Tuning a nanobody against an EthD domain-containing protein

The target is an EthD domain-containing protein from Pseudomonadota: MLKMTMLVRRLPSLDHDEFDRYWREAHGPLVTRLALPLRIRRYVQTTVDAGDPVQDALRQARGTLAVDFDGLGELWWDSLDDYRAVRSTPEGLAAVAEVTADERRFVDLSRSCLWFGIERPMIG

The starting nanobody, numbered sequentially along its chain: QVQLVESGGGLVQAEGSLRLSCLVSGDTSGIIIMGWYRQAPGKQREFVARIFWDGLTDYADSVRGRFTISKDNSKKTLYLQMGSLQPEDTAVYYCRLVSSGSYWGQGTQVTVSS

Every structure and outcome here comes from computation, not from measurement.

Problem: Is aspartate in place of both Phe52 and Leu56, with histidine in place of Ser102, predicted to improve or spoil the nanobody's binding?

Solution: It spoils predicted binding badly, leaving no reliable pose. Originally, Phe52 and Leu56 in CDR2 rest against target Arg21, Phe52 also meets target Glu18, and Ser102 touches target Ser13. Aspartates may sacrifice that packing and repel the glutamate.

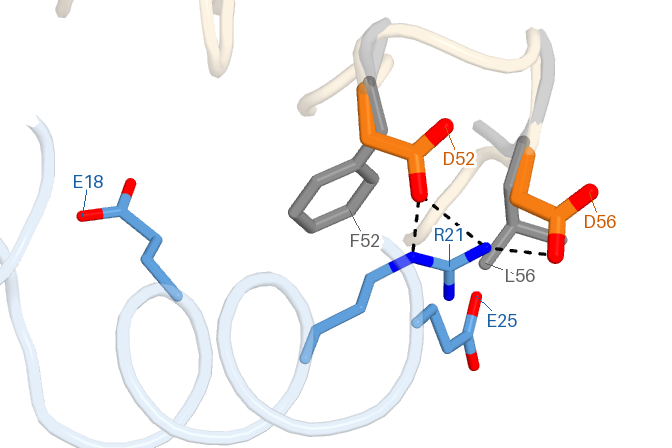
Aspartates in place of Phe52 and Leu56 near target Glu18, Arg21 and Glu25, with old side chains gray, new ones orange and target residues blue. These views use one predicted model apiece and draw its polar contacts as dashes; some don't hold up in repeat predictions, and the text doesn't count them.

Problem: Does the nanobody hold on more tightly with proline in place of Phe52, tryptophan in place of Arg96 and lysine in place of Val98?

Solution: Seemingly not; its predicted grip loosens greatly, and its placement becomes uncertain. Val98 only grazes the target, so the likelier losses are the Phe52 ring and Arg96, which forms a salt bridge with target Glu18 and hydrogen-bonds to the backbone of target Ser13.

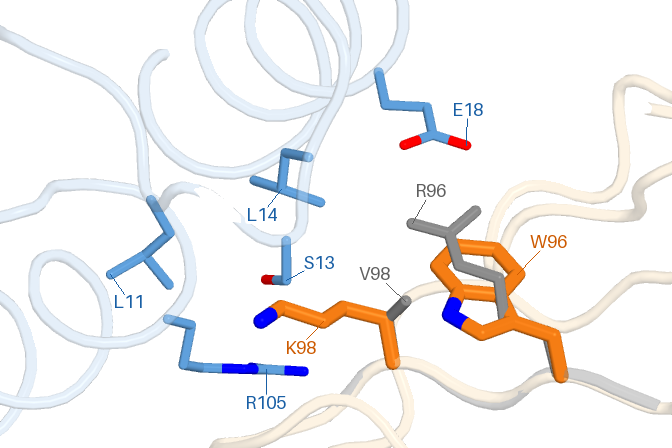
Tryptophan in place of Arg96 and lysine in place of Val98, laid onto the earlier pose near target Ser13, Leu14 and Glu18.

Problem: Where does a variant with tyrosine in place of Ile33 and threonine in place of Leu56 stand?

Solution: Far behind the starting design in predicted binding, with no dependable pose. Ile33 sits against target Glu18, where a bulky tyrosine may not fit, though the threonine could share the blame.

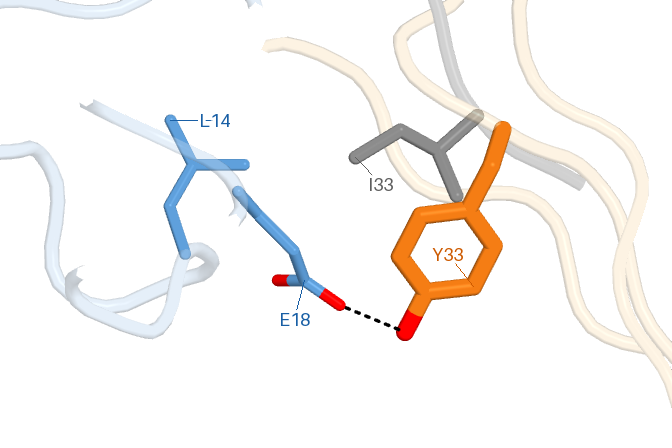
Tyrosine in place of Ile33, near target Leu14 and Glu18.

Problem: Do phenylalanine in place of Gly30 and glycine in place of Ser100 tend to improve or spoil binding?

Solution: They improve predicted binding, and both carry forward. Gly30's backbone hydrogen bond to target Arg105 gives way to Phe30 packing, which Ile32 joins; aromatic rings suit arginine's flat, charged end. Gly100 adds a backbone hydrogen bond to target Ser13, where serine has no lasting contact. Either substitution could drive the gain.

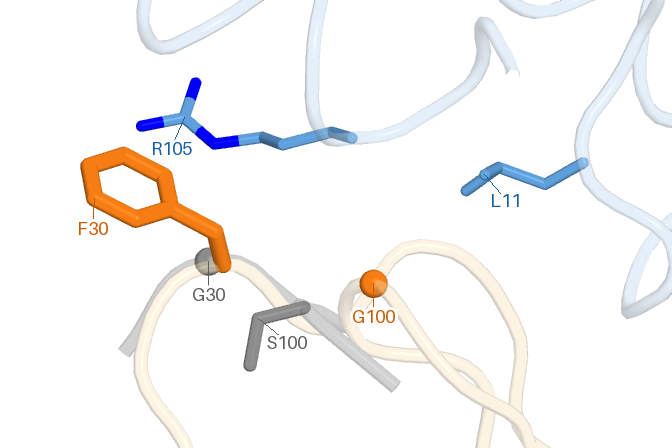
Phenylalanine in place of Gly30 and glycine in place of Ser100, with target Leu11 and Arg105.

Problem: Is the grip tighter with isoleucine in place of Phe52 and methionine in place of Leu56?

Solution: No, the modelled grip is far looser, and no convincing pose emerges. Both replacements remain hydrophobic, suggesting that shape matters for packing around target Arg21.

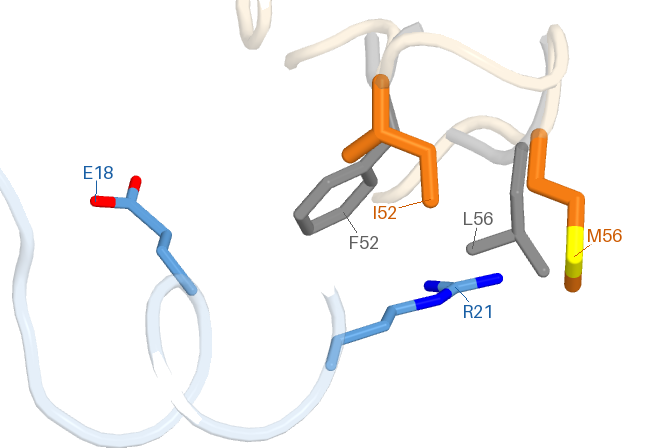
Isoleucine in place of Phe52 and methionine in place of Leu56, beside target Glu18 and Arg21.

Problem: How does tyrosine in place of Leu56, with threonine in place of Arg96, compare with the best design so far?

Solution: It falls far behind in the prediction, without a settled pose. Short, neutral threonine cannot reproduce the salt bridge to target Glu18, and tyrosine may crowd target Arg21.

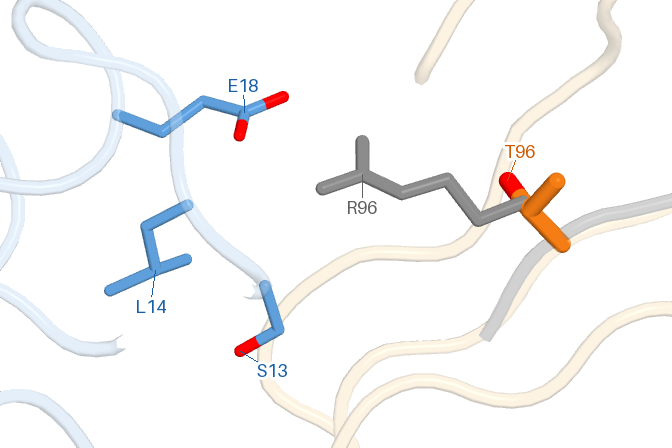
Threonine in place of Arg96, laid onto the earlier pose near target Ser13, Leu14 and Glu18.

Problem: Do isoleucine in place of Phe30, methionine in place of Ile33 and phenylalanine in place of Asp54 help or hurt?

Solution: They hurt predicted binding. Ile30 only brushes target Arg105, while Met33 still meets target Glu18. Phe54 trades a salt bridge with target Arg21 for packing against target Tyr22, Glu25 and Ala26. The binder's Arg50 also loses its salt bridges to target Asp15 and Glu18, and new hydrogen bonds elsewhere apparently cannot compensate.

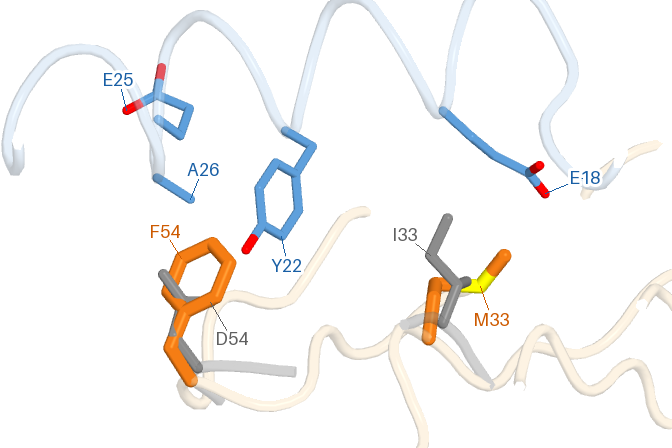
Phenylalanine in place of Asp54 and methionine in place of Ile33 near target Glu18, Tyr22 and Glu25, with the old binder laid onto the new pose.

Problem: Does methionine in place of Phe30, with serine in place of Asp54, give a firmer hold?

Solution: Seemingly not; the predicted hold weakens. Met30 scarcely reaches target Arg105, Ser54 gives up the salt bridge to target Arg21, and the binder's Trp53 loses its packing against target Glu25.

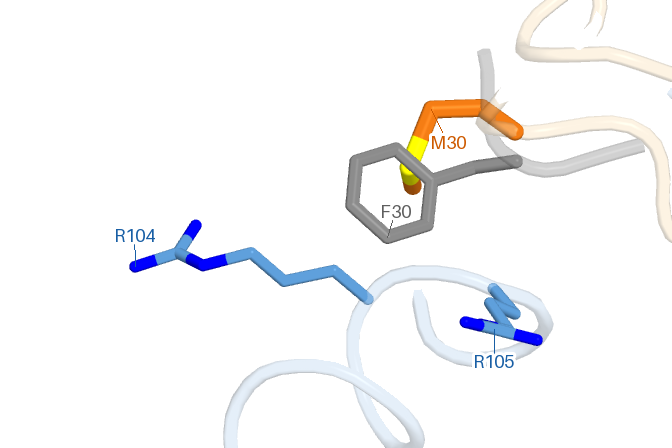
Methionine in place of Phe30 near target Arg104 and Arg105, with the old binder laid onto the new pose.

Problem: Where do leucine in place of Phe30, glutamine in place of Arg50 and histidine in place of Leu56 leave the design?

Solution: Far behind in predicted binding, with no trustworthy pose. Neutral glutamine cannot replace Arg50's charge pairing with target Asp15 and Glu18, a plausible cause that this variant does not isolate.

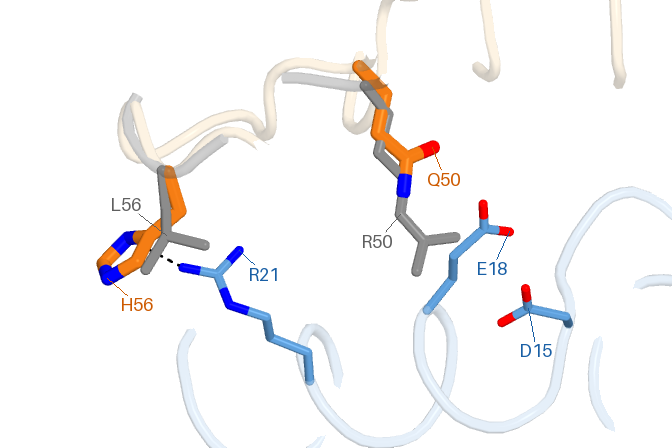
Glutamine in place of Arg50 and histidine in place of Leu56, near target Asp15, Glu18 and Arg21.

Problem: Is binding improved or spoiled by leucine in place of Ile32, arginine in place of Phe52 and glycine in place of Ser102?

Solution: Predicted binding is badly spoiled, and the pose is unresolved. Arg52 would put positive charge beside target Arg21, while the other substitutions may disturb packing against target Tyr22, Arg105 and Ser13.

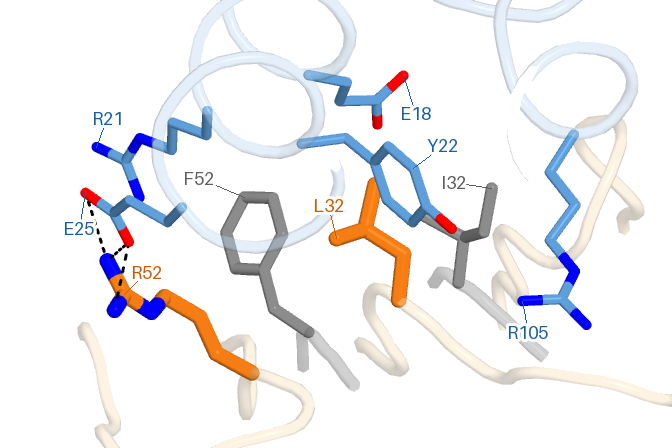
Leucine in place of Ile32 and arginine in place of Phe52, near target Glu18, Arg21, Tyr22 and Arg105.

Problem: Does the nanobody grip harder with tyrosine in place of Phe30 and histidine in place of Arg96?

Solution: No, its computed grip loosens sharply. Tyr30 still lies against target Arg105, but His96 loses arginine's bonds to target Ser13 and Glu18, probably the greater cost. The binder's Asp54 also approaches the like-charged target Glu25.

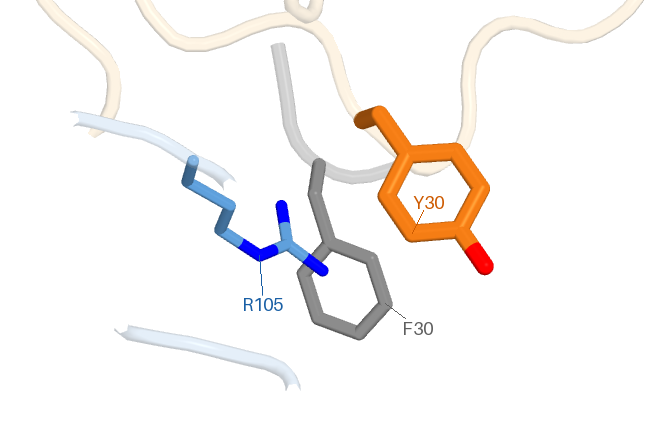
Tyrosine in place of Phe30, beside target Arg105.

Problem: Where does tryptophan in place of Phe30, with aspartate in place of Phe52, rank?

Solution: Far behind the best design so far in the prediction, with no clear pose. Aspartate again removes the ring beside target Glu18 and Arg21, so tryptophan's own effect near target Arg105 cannot be read.

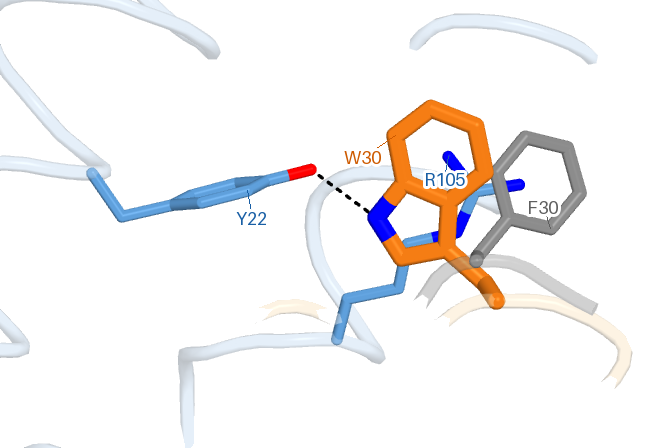
Tryptophan in place of Phe30, near target Tyr22 and Arg105.

Problem: Do serine in place of Leu56, histidine in place of Val98 and asparagine in place of Ser102 improve or spoil binding?

Solution: They improve predicted binding, and all are kept. Where valine only grazes target Ser13 and Leu14, His98 nestles against them and hydrogen-bonds to the serine. Asn102 keeps its packing and adds a hydrogen bond to that serine's backbone. These gains seem to outweigh the lost Gly100 hydrogen bond, Ser56's lighter contact with target Arg21, and Asp54's closeness to target Glu25.

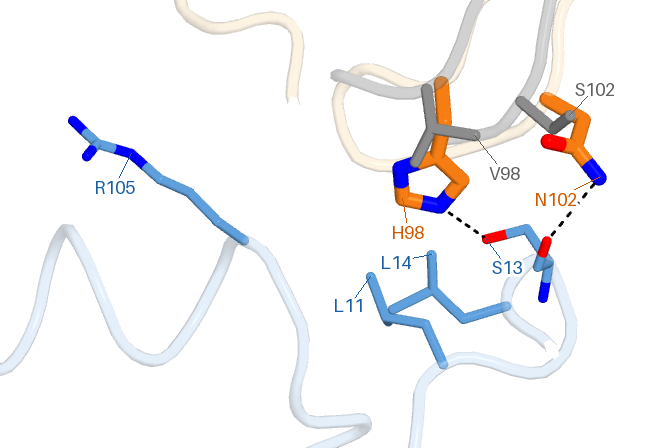
Histidine in place of Val98 and asparagine in place of Ser102, near target Ser13 and Leu14.

Problem: Does valine in place of Ile33, with glutamine in place of Asp54, tighten the hold?

Solution: Seemingly yes; the predicted hold tightens, making this the best design so far. Val33 preserves packing against target Glu18. Neutral Gln54 hydrogen-bonds to target Glu25, plausibly relieving aspartate's repulsion. Elsewhere, Phe52 gains packing against target Glu18 and Asp58 forms a salt bridge with target Arg21, although the binder's Arg50 also nears that positive charge.

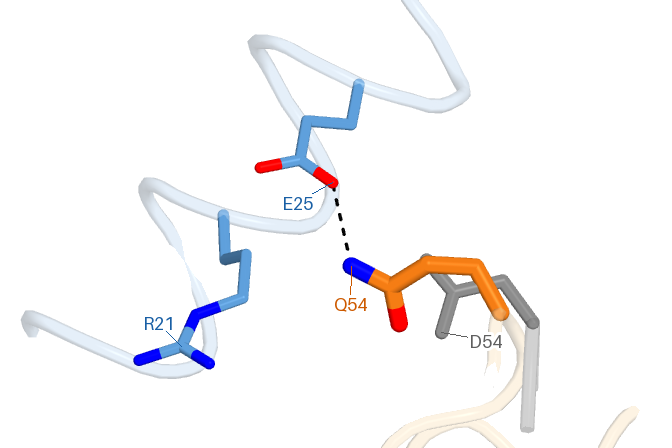
Glutamine in place of Asp54, near target Arg21 and Glu25.

Problem: Where does the variant with tyrosine in place of both Phe30 and His98, and valine in place of Ile32, stand?

Solution: Far behind in predicted binding. Tyr30 keeps contact with target Arg105 but loses target Tyr22, and the smaller Val32 loses target Leu14 and Arg105. Tyr98 hydrogen-bonds to the backbone of target Arg105 instead of to target Ser13. Thinner packing and the redirected bond may both contribute.

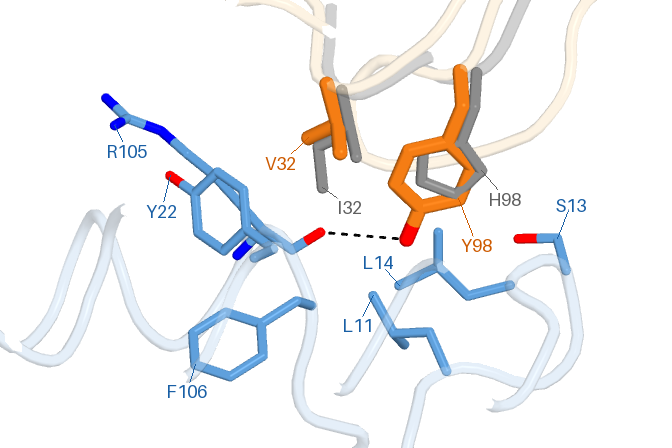
Tyrosine in place of His98 and valine in place of Ile32, near target Ser13, Leu14, Tyr22 and Arg105.

Problem: Do arginine in place of Gln54 and leucine in place of Asn102 help or harm binding?

Solution: They harm predicted binding greatly. Despite its complementary charge, Arg54 hardly contacts target Glu25, and glutamine's hydrogen bond disappears. Nonpolar Leu102 likewise loses the bond to the backbone of target Ser13.

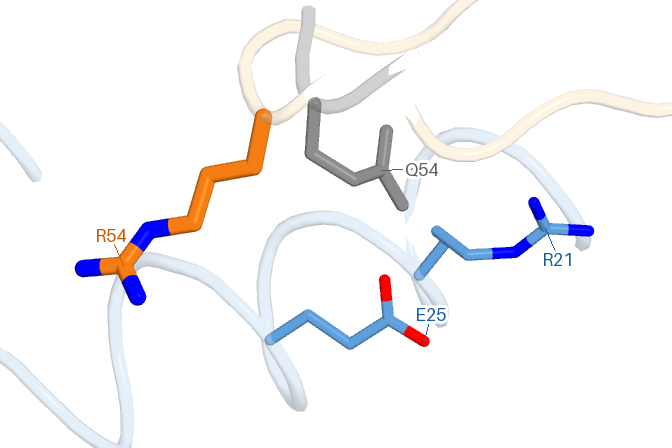
Arginine in place of Gln54, near target Arg21 and Glu25.

Problem: Is the hold tighter with asparagine in place of Phe52 and threonine in place of Asn102?

Solution: Seemingly not; the modelled hold is much looser. Asn52 only skims target Arg21 and leaves target Glu18, while Gln54 loses its bond to target Glu25. Thr102 keeps the hydrogen bond to target Ser13 but not the packing. The missing ring is the likelier cause.

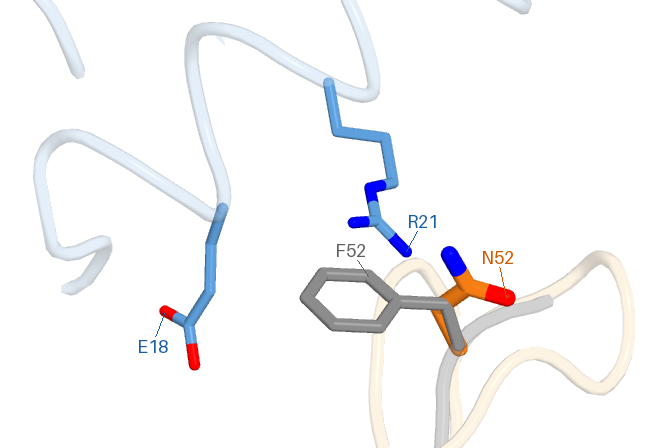
Asparagine in place of Phe52, beside target Glu18 and Arg21.

The best design overall carries Phe30, Val33, Gln54, Ser56, His98, Gly100 and Asn102, and is predicted to bind far better than the start, with a confidently modelled interface: QVQLVESGGGLVQAEGSLRLSCLVSGDTSFIIVMGWYRQAPGKQREFVARIFWQGSTDYADSVRGRFTISKDNSKKTLYLQMGSLQPEDTAVYYCRLHSGGNYWGQGTQVTVSS

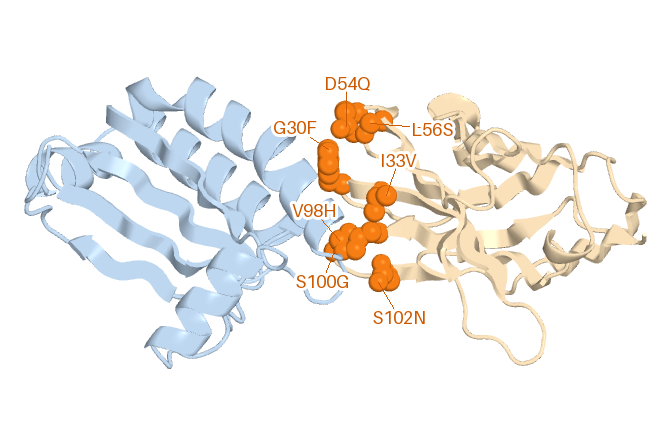
The final complex, with the target pale blue, the binder pale orange and side chains that differ from the start as orange spheres.

The predictions favor a binder that matches this target's charges and covers its helical surface with aromatic rings. Arg50 pairs with target Asp15 and Glu18, Arg96 with target Glu18, and Asp58 with target Arg21. Phe52 and Trp53 lie along the helix bearing target Arg21, while Phe30 and Ile32 cover target Tyr22 and Arg105. A compact valine or isoleucine suits binder position 33.

Around that core, the predictions favor polar hydrogen-bonding side chains: Gln54 for target Glu25, Ser56 for target Arg21, and His98 and Asn102 for the target's loop at Ser13. They argue against replacing Arg50, Phe52 or Arg96, since every variant that does so fares far worse, and more tentatively against a nonaromatic residue at binder position 30, a charge at 54 or a hydrophobic one at 102. Because the substitutions always come in groups, each single-position preference remains an inference.